Client: A histidine stands on a helix in the middle of the site on my target, a Streptomyces DUF6262 family protein.

The target: MSTRAGRRGPGGSGSDPARNRHEYTRAKAIQALHEIDAAGMAVTFDAVARAADVSRSWLYTQPDLRAEIERLQAEQQRASADPVPALQQAL

My starting nanobody: DVQLVESGGGVVQPGGSLRLSCVASGYPVSSLWMGWYRQAPGKEREKVAHIRPDGSTYYADSAKGRFTISRDESKNTVYLQMNSLRPEDTAAYYCRASPPSSIPYYWGQGTLVTVSS

Here is the predicted structure of the unmutated complex.
């Protein structure tokens, strides 16, 4: 995956205040995701939304945030990368 | 892109110590959200320790008082010093990182730690 996600920020001359609030809101959500994860808490849509002071609906409109939250939830729910004893859902 | 390479795993007796290393490339470790995770056989992957860009740390209850996360900016490396090891610490250990402007997390391939008599 490319690290070129560090784009030339969308900020620029002539920006309107609504665009600036949107960028700030996204930055809060990304920070909240990192903080929740760094604190050892479960990564959920509710936790991120609450910490960033946004709605879950807003998070769903952010494709990259939505995908990452879903991916982290799935990793937390399932062992995936390392071999375990050859048992599927034995329980 | 951030690349992570773990090392330092091995077999050790209970009560022993190991130091894991995670060498990062593509981004300075002082700017990364970095952590150590582990996955024991039959269990979910769990967070062990984390270091924030500002240097503050977090430890899971199972690691507190026994494990220390640190970094060496000159070698672009994060360490996990594991002391007083127990059989339940047996797991594959993974380094994970995210730059502050990036949402996708990057994972190393892991290093195996076995604690057994």
């Amino acid at each position: 995956m490319s690290t070129r996600a560090g784009r030339r920020g969308p900020g620029g001359s002539g920006s309107d205040p609504a665009r600036n609030r949107h960028e700030y809101t996204r930055a809060k959500a990304i920070q909240a995701l990192h903080e929740i994860d760094a604190a050892g808490m479960a990564v959920t849509f509710d936790a991120v939304a609450r910490a960033a002071d946004v709605s879950r609906s807003w998070l769903y409109t952010q494709p990259d945030l939505r995908a990452e939250i879903e991916r982290l939830q799935a990793e937390q729910q399932r062992a995936s990368a390392d071999p375990v004893p050859a048992l599927q859902q034995a329980l | 892109d951030v690349q992570l390479v773990e090392s330092g795993g091995g077999v050790v007796q209970p009560g022993g110590s190991l130091r894991l290393s995670c060498v990062a490339s593509g981004y300075p470790v002082s700017s990364l959200w970095m952590g150590w995770y582990r996955q024991a056989p039959g269990k979910e992957r769990e967070k062990v320790a984390h270091i924030r860009p500002d240097g503050s740390t977090y430890y899971a209850d199972s690691a507190k008082g026994r494990f220390t996360i640190s970094r060496d900016e000159s070698k672009n490396t994060v360490y996990l010093q594991m002391n007083s090891l127990r059989p339940e610490d047996t797991a594959a250990y993974y380094c994970r990182a995210s730059p502050p402007s990036s949402i996708p997390y990057y994972w190393g391939q892991g290093t195996l730690v076995t604690v057994s008599s």

How do they meet?

Consultant: All structures and binding effects here come from computation, not measurement. Numbering is sequential along each chain, not an antibody scheme. That histidine, target H34, contacts binder W33 in CDR1 and S102 and Y105 in CDR3. Nearby, target D37 forms salt bridges with binder K47 and R96. Each trial mutates the template, the best nanobody so far.

Client: What do S98N, S102F, I103M and Y106H do together?

Consultant: Predicted affinity decreases. No reliable pose emerges, so these CDR3 mutations cannot be judged separately. The template's I103 nestles against target I30, D64, L65 and E68, and added bulk next door might disturb that fit.

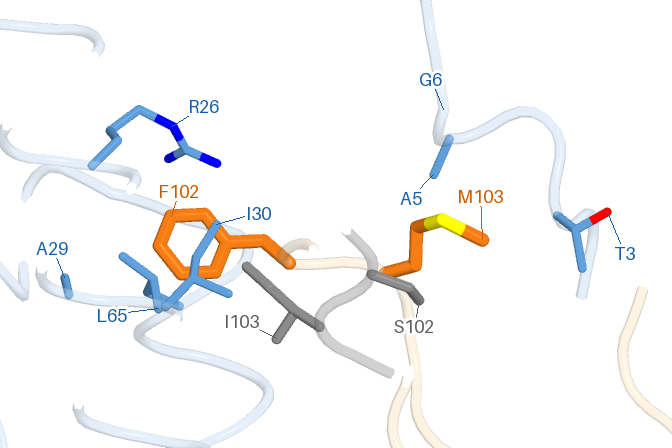
S102F and I103M overlaid on the template's pose near target I30 and L65, with old side chains gray, new ones orange and target residues blue. Here and below, any dashes link polar atoms that lie close in one sampled model; the discussion ignores those that don't recur across predictions.

Client: And R96S, S101G and I103W?

Consultant: A predicted loss, with the binder's placement uncertain. Serine cannot reproduce R96's salt bridge to target D37, and tryptophan may be too large for I103's spot.

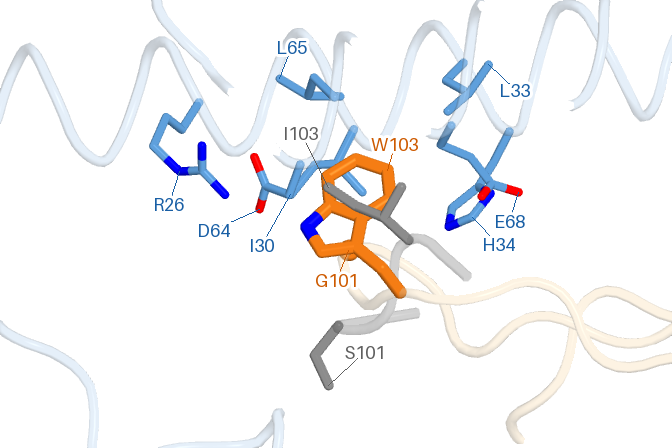
I103W and S101G overlaid on the template's pose near target I30 and L65.

Client: What about H50N, Y58Q, Y105L and Y106W?

Consultant: This variant is predicted to bind worse and has no dependable pose. It removes rings that rest on the target: H50 on A38, Y58 on A39 and G40, and Y105 on H34 and E68. Any of those changes could matter.

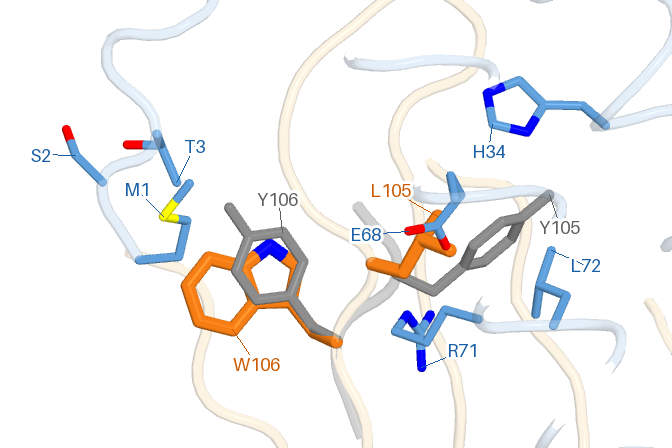
Y105L and Y106W overlaid on the template's pose near target H34 and E68.

Client: Y106V alone?

Consultant: A large predicted gain, making this the template. Neither side chain touches the target consistently, so direct contacts don't explain it. An effect on CDR3's shape is possible.

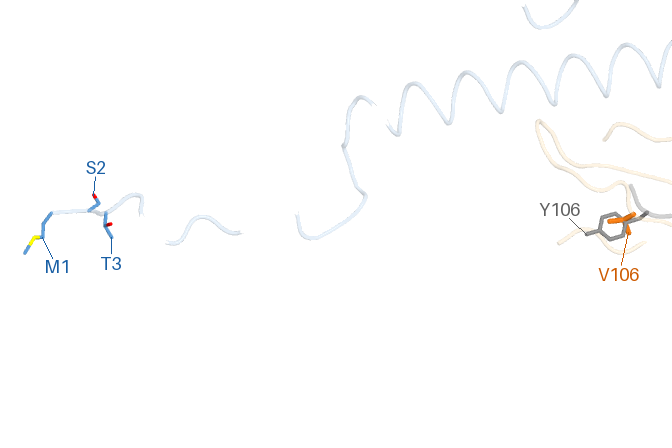
Y106V with target M1, S2 and T3.

Client: How do W33F and P104I fare?

Consultant: Predicted affinity falls. F33 keeps target H34 and E35 but trades A38 for Q31, while I104 loses proline's faint contact with target E68 and R71. The pose moves, and binder Y105's backbone hydrogen bond to E68 disappears. Neither mutation can be blamed alone.

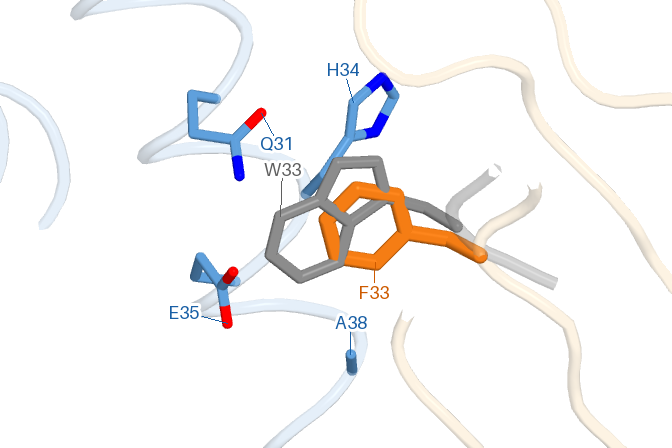
W33F with target Q31, H34, E35 and A38.

Client: And S98N by itself?

Consultant: The predicted loss is large, and no convincing pose remains. In this template, S98 hydrogen-bonds to target H34. Asparagine is also polar but longer, suggesting that space beside the histidine is tight.

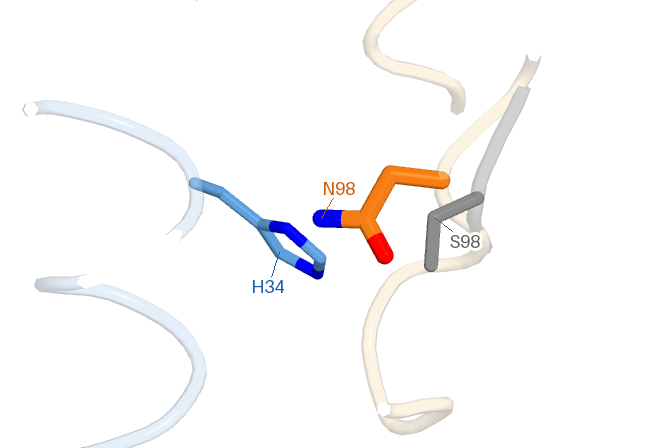
S98N overlaid on the template's pose beside target H34.

Client: What happens with W33Y, P104V and Y105A?

Consultant: They are predicted to bind far worse, with the pose unresolved. Y105 lies against target H34, D37 and E68 and hydrogen-bonds to the histidine. Losing its ring is a plausible cause, though the other mutations may contribute.

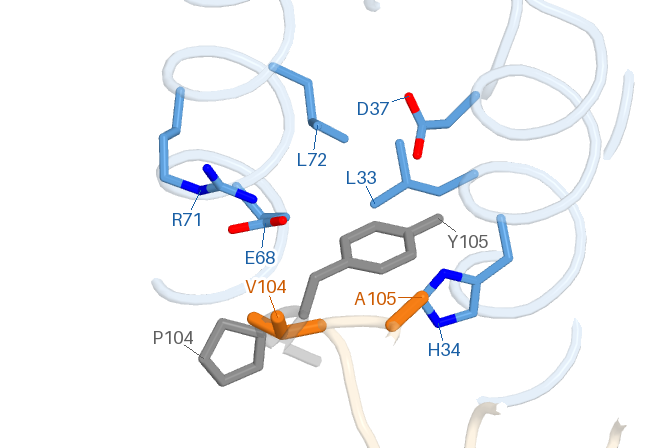
Y105A and P104V with target H34, D37 and E68.

Client: Take W33F, S98A, S101T and I103L.

Consultant: Predicted affinity increases greatly, and all four enter the template. F33 adds target Q31 while keeping H34, E35 and A38. A98 packs against H34 instead of hydrogen-bonding, T101 stays on target A27, and L103 keeps isoleucine's partners. Binder P100 gains a backbone-to-backbone hydrogen bond with Q31, although Y105 loses its backbone bond to target E68. These conservative changes may refine the fit, but the credit is shared.

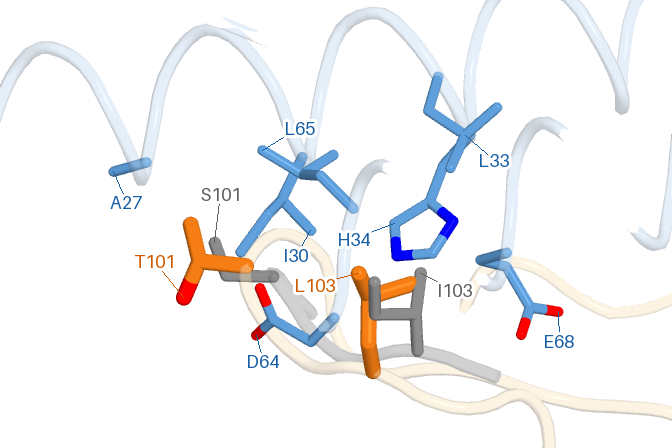
I103L and S101T with target A27, I30 and L65.

Client: What of Y58W, S102N, P104N and Y105R?

Consultant: That gives a predicted loss. W58 and N102 preserve the old contacts, and N104 makes no lasting ones. R105 forms salt bridges with target D37 and E68, but gives up tyrosine's hold on H34 and approaches the positive R71. Those costs may outweigh the new pairing.

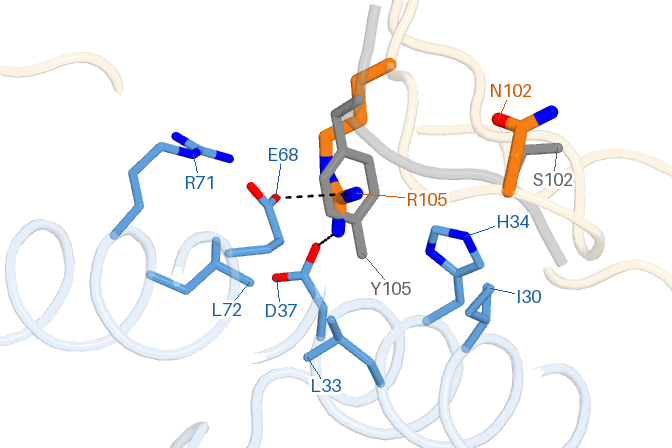
Y105R and S102N with target H34, D37, E68 and R71.

Client: F33S, H50Q and P100Y?

Consultant: Predicted affinity drops sharply, leaving no trustworthy pose. Serine probably cannot cover the helix surface that F33 does. H50's hydrogen bond to target D37's backbone and P100's to Q31 are also at stake.

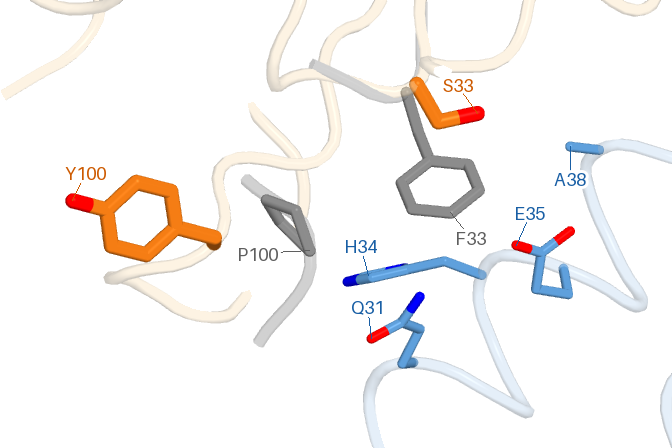
P100Y and F33S overlaid on the template's pose near target Q31 and H34.

Client: Suppose P100Y comes with Y58N and S102L.

Consultant: The result is a large predicted loss. Y100 packs and hydrogen-bonds with target Q31, but the backbone-to-backbone bond is gone. L102 retains the backbone bond to target H34, while N58 only grazes target A38 and A39. Binder K47 gains a hydrogen bond to A38's backbone but loses its D37 salt bridge, and F33 leaves A38. Weaker packing at this end may contribute.

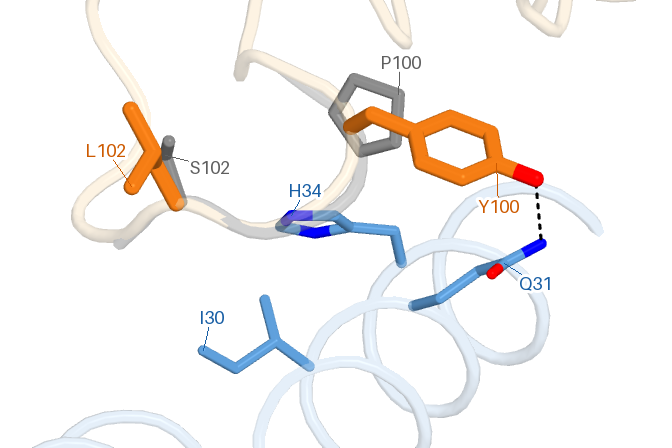
P100Y and S102L with target I30, Q31 and H34.

Client: And just P100S?

Consultant: It is predicted to bind worse. The backbone bond to target Q31 survives, but binder A98 slips off H34. Proline restricts backbone motion, so it may help hold CDR3 in shape.

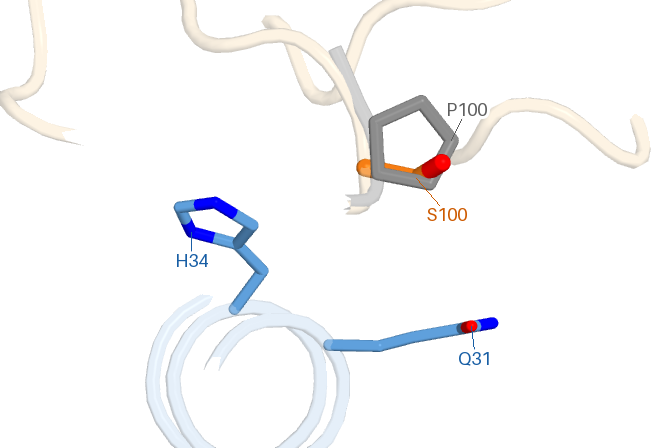
P100S with target Q31 and H34.

Client: How about F33I, Y58L and T101A?

Consultant: Predicted affinity decreases markedly. I33 misses target Q31, L58 merely brushes target A38 through G40, and binder P100 loses its bond to Q31. A101 still reaches target A27. Branched chains may cover this surface less well than flat rings.

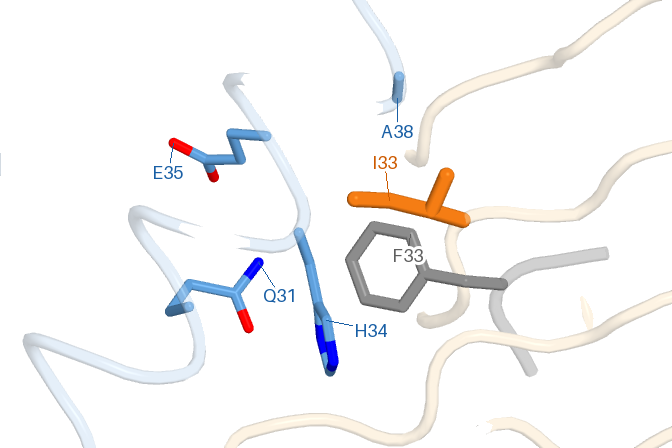
F33I with target Q31, H34, E35 and A38.

Client: R52T with P104I?

Consultant: A predicted gain, and both are carried forward. T52, in CDR2, surrenders the salt bridge to target E35 and scarcely meets A38, while I104 has no steady partner. Binder Y105 gains a hydrogen bond to target E68, and Y58 shifts from G40 to A38. Binder F33 loses A38, and E44 stops packing on target R78. The contacts don't clearly explain the gain, but the E35 bridge appears dispensable.

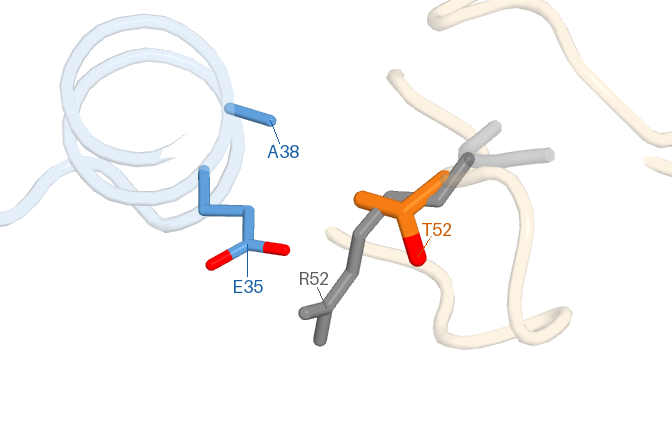
R52T with target E35 and A38.

Client: What do F33K and P99Y bring?

Consultant: A large predicted loss. K33 forms a salt bridge with target D37 and a hydrogen bond to H34's backbone, but the ring's packing vanishes. Y99 keeps proline's backbone bond to H34. Binder Y58 leaves target A38 and A39, K47 loses its bond to D37's backbone, and R96 nears the like-charged target R71. Added charge seems a poor replacement for packing.

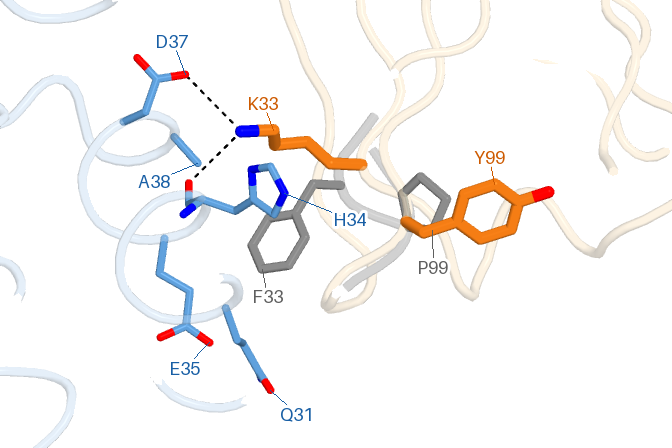
F33K and P99Y with target H34, E35 and D37.

Client: And H50I, P99V and V106Y?

Consultant: Predicted affinity increases, so this becomes the template. I50 offers a nonpolar surface suited to target A38's methyl group. V99 drops the backbone bond to target H34, and the restored Y106 still has no steady contact. Binder F33 moves from Q31 back to A38, P100 packs against Q31, and E44 regains target R78. R96's salt bridge and A98's packing are lost. Better nonpolar fit may compensate, but no mutation is isolated.

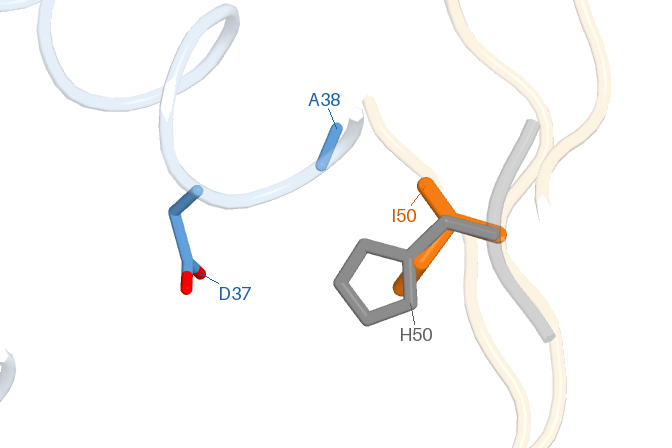
H50I with target D37 and A38.

Client: What about R96K, T101I and L103E?

Consultant: That variant is predicted to bind much worse, with no credible pose. R96 hardly touches target D37 by now, and T101 rests on A27. L103E is the likeliest culprit, since it would put a negative charge against hydrophobic target I30 and L65, beside acidic D64 and E68.

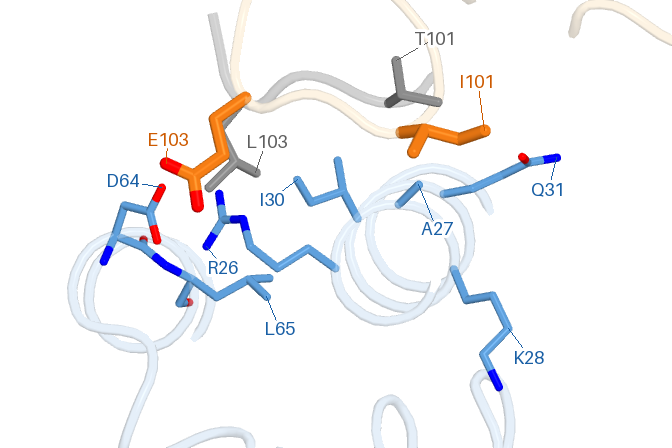
L103E and T101I overlaid on the template's pose near target A27, I30, D64 and L65.

Client: Which design is best overall?

Consultant: The template that takes in H50I, P99V and V106Y. It is predicted to bind far better than the start, with a confidently modelled interface.

Its sequence: DVQLVESGGGVVQPGGSLRLSCVASGYPVSSLFMGWYRQAPGKEREKVAIITPDGSTYYADSAKGRFTISRDESKNTVYLQMNSLRPEDTAAYYCRAAVPTSLIYYWGQGTLVTVSS

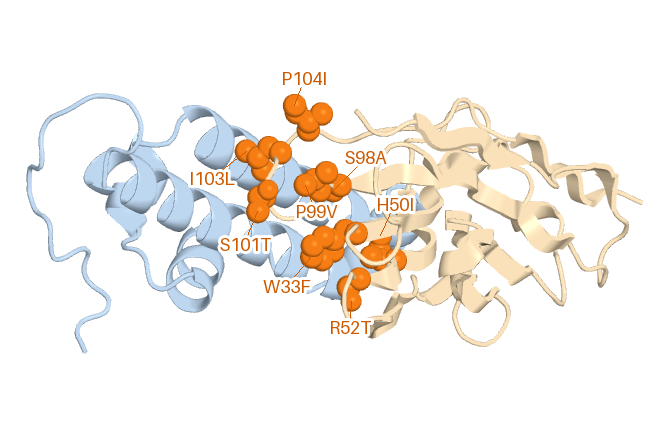
The final complex, with the target pale blue, the binder pale orange and side chains differing from the start as orange spheres.

Client: So what does this target want?

Consultant: The predictions favor rings along the helix carrying H34: binder F33 on target H34, E35 and A38, Y58 on A38 and A39, and Y105 on H34 and E68. They favor a medium-sized aliphatic residue at binder 103, ideally leucine, against target I30 and L65, and accommodate isoleucine at 50 and threonine at 101. Binder 98 is best kept small and 100 left as proline, whose backbone bonds to target Q31 as S102's does to H34. Framework K47 and E44 supply salt bridges to target D37 and R78.

Avoid trading those rings for small or charged side chains, crowding H34 from position 98, or putting great bulk or acid at 103. Most of these preferences are inferred from combined mutations, and the reversal at 106 suggests that a mutation's value depends on the rest of the binder.